Scientist: The target is the protein component of ribonuclease P from Pseudomonadota, part of the enzyme that matures transfer RNA. Where does the starting minibinder sit on it?

Target sequence: MHALRFTKQAKLIKTDEFSSVFNFRKRIFAQFLAVHYQPNALARPRLGLVVGKKTAKSAVHRNYMRRVLREFFRLHQQSINPLDLVVRVQKKFNKKDFLAVVQEFDSLLKKVNQRTSLNSQQNNTNASPLKGNQPL

Starting binder: HSEEEEEELEELERLFRRARRLHYRIMRKVDRGEEVTKGELRAWARAEKEAMDAADAFDPTDPAFARRRDLLSMMLDYMASGVEEYQEANQ

Colleague: Its third helix lies across the target's Phe18, Phe22 and the strand around Val50, reaching the basic Arg62, Arg66 and Arg70. All structures and outcomes here are computed predictions, not measurements.

Scientist: The first candidate is E13R, in helix 1. What happens?

Colleague: Binder Glu13 has no lasting contact with the target, and predicted affinity stays about level. Arginine only grazes target Leu136, probably too little to matter. The change is dropped.

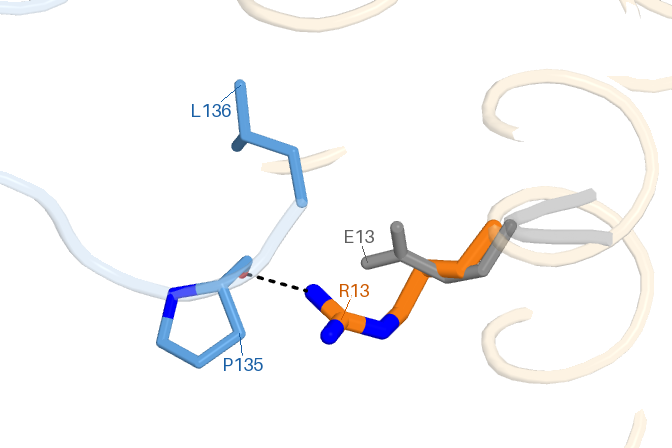
E13R near target Pro135 and Leu136, with the old side chain gray, the new one orange and target residues blue. Each close-up shows one of several predicted models, with close polar atoms joined by dashes; a bond that most other predictions lack is treated as absent in the text.

Scientist: What about R20S with E88Q?

Colleague: Binder Arg20 brushes target Thr15, while Glu88 rests against target Asn63. The pair is predicted to diminish binding. Both replacements keep those contacts, so the contacts don't explain the loss.

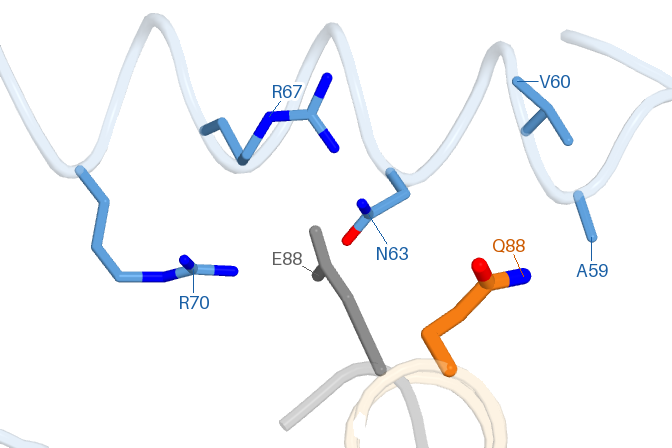
E88Q beside target Asn63, Arg67 and Arg70.

Scientist: And shortening an acid, with E84D?

Colleague: Binder Glu84 forms salt bridges with target Arg62 and Arg66. Predicted affinity hardly moves. Aspartate makes the same bridges, so either length seems to serve in this setting. The starting design stays.

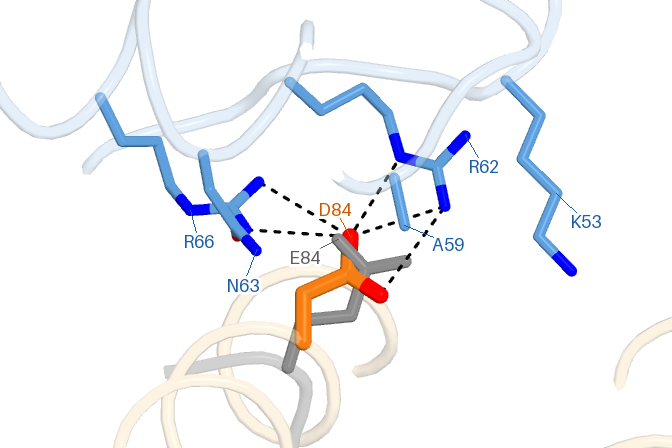
E84D with target Arg62, Asn63 and Arg66.

Scientist: What if an acid is lengthened, with D31E?

Colleague: Binder Asp31 pairs with target Lys8. The change is predicted to leave binding much as it is. Glutamate holds no steady contact, suggesting that this salt bridge contributes little.

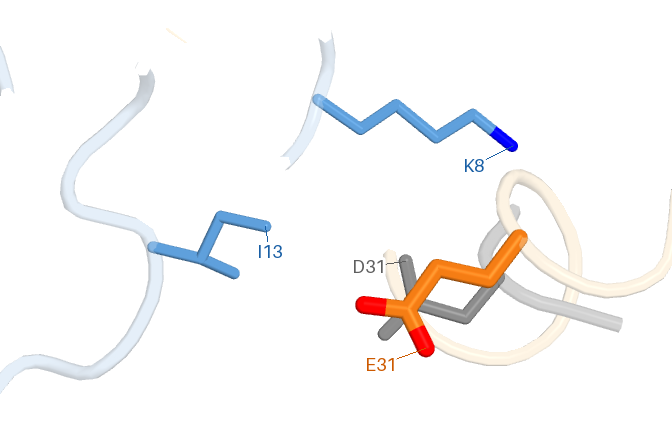
D31E near target Lys8 and Ile13.

Scientist: How do D77L and E85R fare together?

Colleague: Binder Asp77 lies against target Gly52, and Glu85 bridges to target Arg66 and Arg70. Predicted affinity falls sharply, and the binder can no longer be placed reliably. An arginine facing arginines plausibly causes repulsion, though the leucine may share the blame.

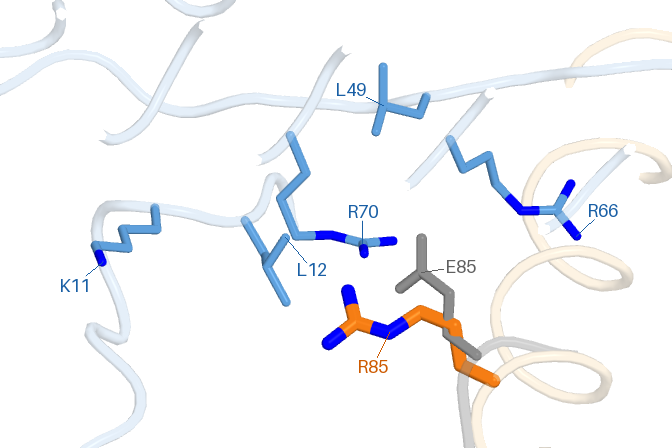
E85R with target Arg66 and Arg70.

Scientist: What comes of M75Y with E88D?

Colleague: Binder Met75 touches target Thr15, Phe18 and Ser19, and Glu88 meets target Asn63. This candidate is predicted to destabilize the complex. Tyrosine keeps methionine's contacts and adds a hydrogen bond to Ser19, but Asp88 only skims target Arg67, and binder Glu85 loses target Arg66. Those losses may outweigh the new bond.

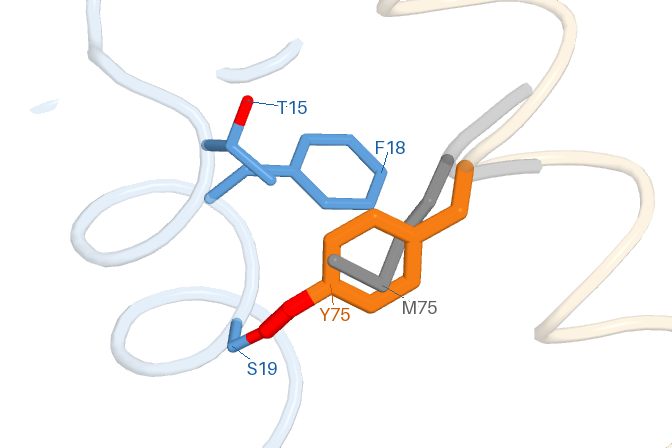
M75Y against target Thr15, Phe18 and Ser19.

Scientist: And M75S alone?

Colleague: It replaces that same methionine on target Thr15, Phe18 and Ser19, with essentially no effect on predicted affinity. Serine retains only Phe18, so a large side chain seems unnecessary here. The starting design is still the best design so far.

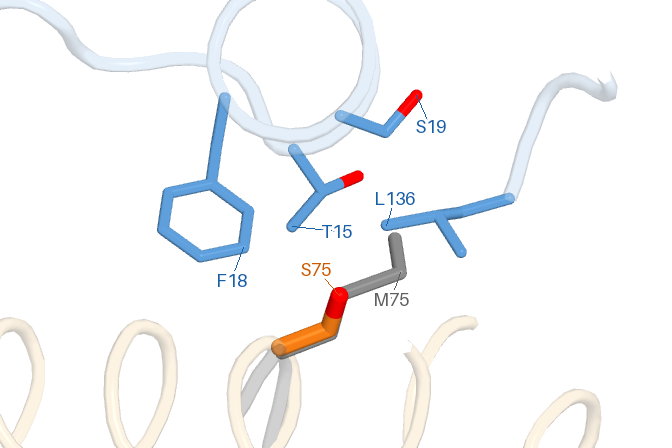
M75S beside target Thr15, Phe18 and Ser19.

Scientist: What do L71M and A80L do?

Colleague: Binder Leu71 sits on target Phe22, while Ala80 has no regular partner. Together the changes are predicted to boost binding, and both carry forward. Met71 spans target Ser19 and Phe22, and Leu80 reaches target Lys53. Binder Ser81 gains a hydrogen bond to the target's Leu49 backbone, although Glu85 loses its bridge to target Arg66. Broader packing is the likely benefit, since even lysine offers a hydrocarbon stem for leucine to lean on.

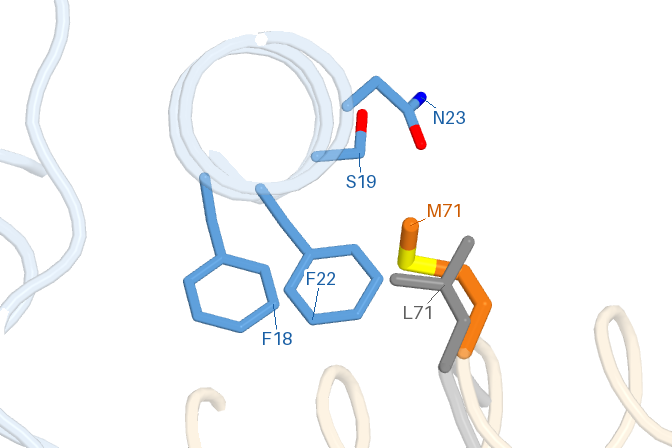
L71M with target Ser19 and Phe22.

Scientist: On that background, what about S81N with E84D?

Colleague: Binder Ser81 hydrogen-bonds to the backbone of target Leu49 and Val51, and Glu84 pairs with target Arg62 and Arg66. Predicted affinity rises, making this the best design so far. Asn81 keeps the Leu49 bond and both touches and hydrogen-bonds to Arg66. Asp84 retains the bridges, nestles against target Ala59 and Arg66, and bonds through its backbone to target Asn63.

Binder Leu80 also gains target Arg62 and Glu88 bonds to Asn63, while Met75 leaves target Ser19. The shorter acid, neutral earlier, may now let the helix settle closer with its new neighbours.

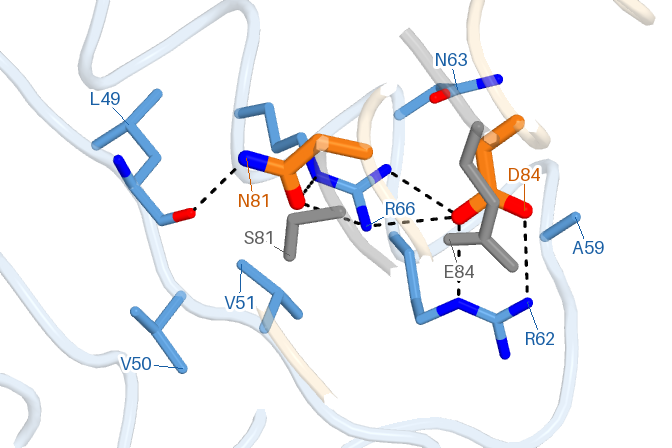
S81N and E84D among target Leu49, Ala59, Arg62, Asn63 and Arg66.

Scientist: How does D70E with E88K compare?

Colleague: Binder Asp70 grazes target Phe22, and Glu88 has a hydrogen bond to target Asn63 and a salt bridge to target Arg67. Predicted binding is about the same, so neither change is kept. Glu70 lies against Phe22 and bridges to target Arg27, whereas Lys88 brings positive charge near target Arg67. A gain and a loss may cancel.

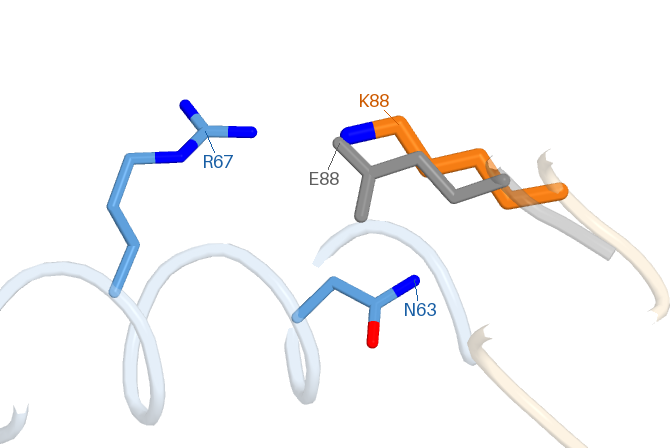
E88K beside target Asn63 and Arg67.

Scientist: What does R20H do in helix 1?

Colleague: Binder Arg20 makes only glancing contact with target Thr15. The change is predicted to stabilize the complex and joins the best design so far. Histidine hydrogen-bonds to Thr15, probably because its ring places a polar atom where neither long arginine nor short serine does.

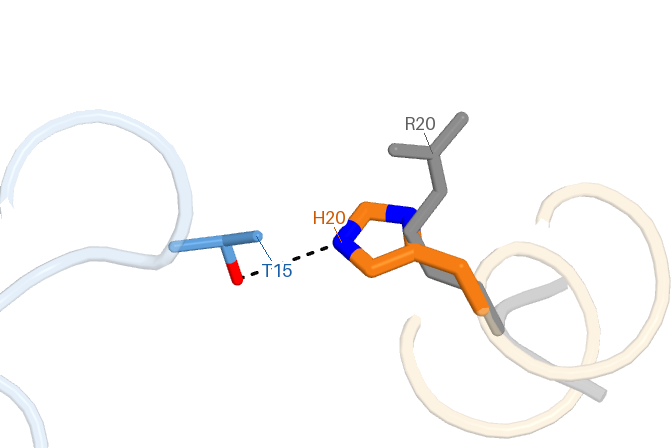
R20H next to target Thr15.

Scientist: Suppose D84E restores the original glutamate.

Colleague: Binder Asp84 is tucked against target Ala59 and Arg66, bonded to Asn63 and bridged to Arg62 and Arg66. The reversal is predicted to diminish binding greatly. Glutamate keeps only the salt bridges. Binder Tyr78 loses its packing with target Leu49, and Leu80 loses target Gly52 and Arg62, although some earlier contacts return at binder positions 75, 81 and 85. The extra methylene, harmless in the starting design, apparently disrupts this closer fit. Asp84 stays.

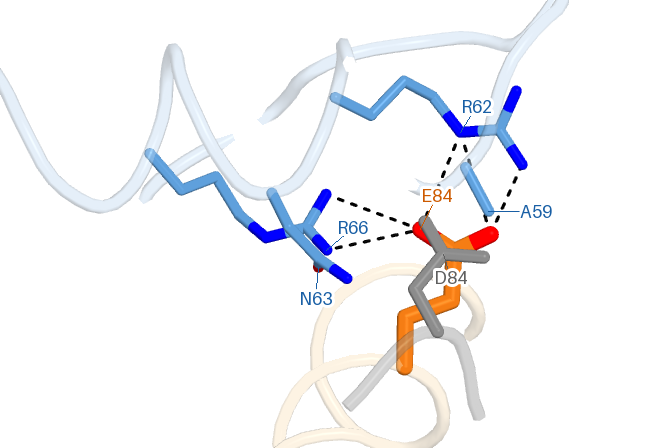
D84E with target Ala59, Arg62, Asn63 and Arg66.

Scientist: And R67E combined with N81Q?

Colleague: The binder's own Arg67 lies against the like-charged target Arg25, and Asn81 bonds to target Leu49 and Arg66. Predicted affinity holds steady, and the pair is set aside. Glu67 bridges to target Arg25 and Arg27, while Gln81 still touches Arg66 but lacks the hydrogen bonds. Better charge matching may offset that loss.

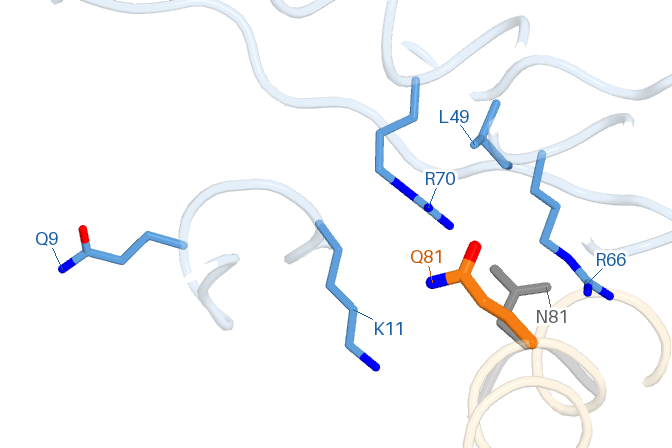
N81Q near target Leu49, Arg66 and Arg70.

Scientist: What follows from L80I and D84R?

Colleague: Binder Leu80 covers target Gly52, Lys53 and Arg62, and Asp84 pairs with target Arg62 and Arg66. The changes are predicted to destabilize the complex severely, leaving no trustworthy placement. Charge reversal among arginines is the likely cause, but isoleucine's part can't be separated out.

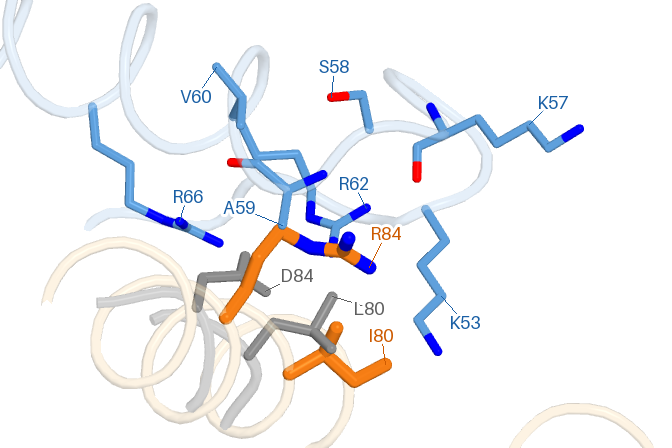
L80I and D84R laid onto the earlier design's pose, near target Lys53, Arg62 and Arg66.

Scientist: How about D31Y with D77K?

Colleague: Binder Asp31 now has no stable contact, while Asp77 rests on target Gly52. Predicted affinity falls steeply, and the binding position becomes uncertain. Lysine may be repelled by target Lys53 and Lys54. The earlier Leu77 candidate also lost its placement, so the aspartate itself may matter, but neither change there comes alone.

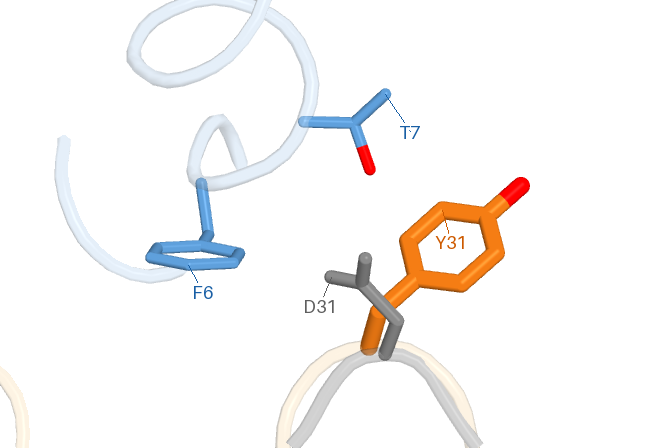
D31Y overlaid on the earlier design's pose, beside target Phe6 and Thr7.

Scientist: What does R67N do by itself?

Colleague: Binder Arg67 still sits against target Arg25. No real shift in binding is predicted, so arginine remains. Asparagine just brushes target Phe22, Asn23 and Arg25, perhaps relieving repulsion at the price of packing.

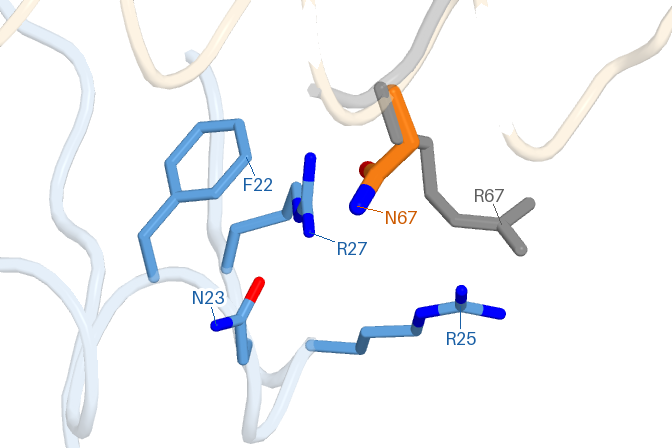
R67N among target Phe22, Asn23, Arg25 and Arg27.

Scientist: And the alanine changes E50A and L80A?

Colleague: Binder Glu50 has no consistent target contact, whereas Leu80 meets target Gly52, Lys53 and Arg62. Predicted affinity falls. Neither alanine engages the target. Binder Asn81 trades its hydrogen bonds with target Leu49 and Arg66 for the Val51 backbone, and Asp84 stops packing against Arg66. Leucine may help seat its neighbours, though an effect of E50A can't be excluded.

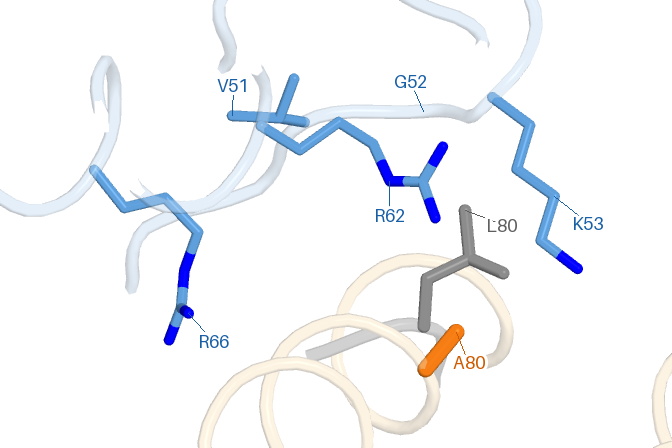
L80A with target Gly52, Lys53 and Arg62.

Scientist: What happens with M27E and V30S?

Colleague: Neither Met27 nor Val30 of the binder steadily touches the target. The pair is predicted to diminish binding. The replacements make no steady contact either, but binder His20 loses its bond to target Thr15, while binder Arg67 gains target Phe22. Helix 1 may shift when these hydrophobic residues turn polar, though the contacts offer no direct explanation.

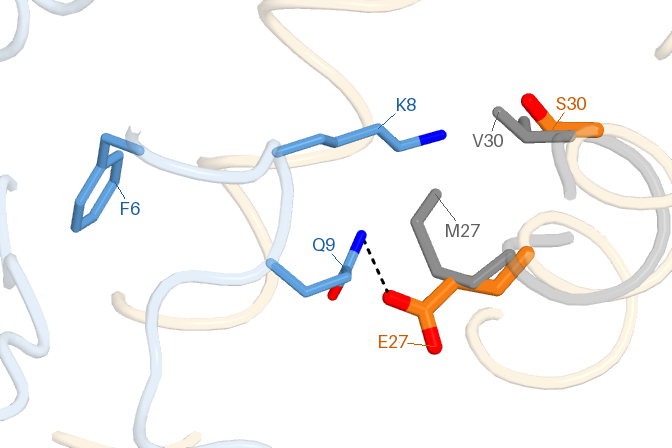
M27E and V30S near target Phe6, Lys8 and Gln9.

Scientist: Which design is best overall?

Colleague: The one carrying R20H, L71M, A80L, S81N and E84D. Its predicted binding is far better than the starting design's, and its interface is modelled with confidence.

Final binder: HSEEEEEELEELERLFRRAHRLHYRIMRKVDRGEEVTKGELRAWARAEKEAMDAADAFDPTDPAFARRRDMLSMMLDYMLNGVDEYQEANQ

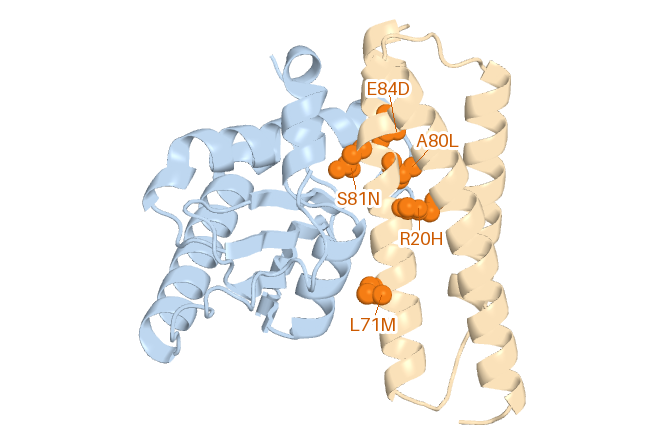
The whole final complex, with the target pale blue, the binder pale orange and side chains that differ from the start as orange spheres.

Scientist: So what does this target want from a binder?

Colleague: The predictions favor a helix that is hydrophobic over the target's phenylalanines and acidic beside its arginines. Binder Met71 and Met74 cover target Phe22, while Tyr78, never varied, lies across target Phe18 and the neighbouring strand and bonds to the Ile13 backbone. Position 75 tolerates a small side chain, at least in the starting design.

Further along, they favor a bulky leucine at binder position 80, a hydrogen-bonding asparagine at 81 and a short acid at 84, apparently working as a group. Asp84 has the support of a single change, as does His20, which reaches target Thr15 from helix 1. Binder Glu48, Asp56, Glu85 and Glu88 pair with target Lys53, Lys54, Arg70 and Arg67, respectively.

They disfavor lengthening Asp84 once its neighbours are in place. On the less certain evidence of paired changes, they also argue against positive charge at binder positions 77, 84 and 85, shrinking Leu80, and making Met27 and Val30 polar.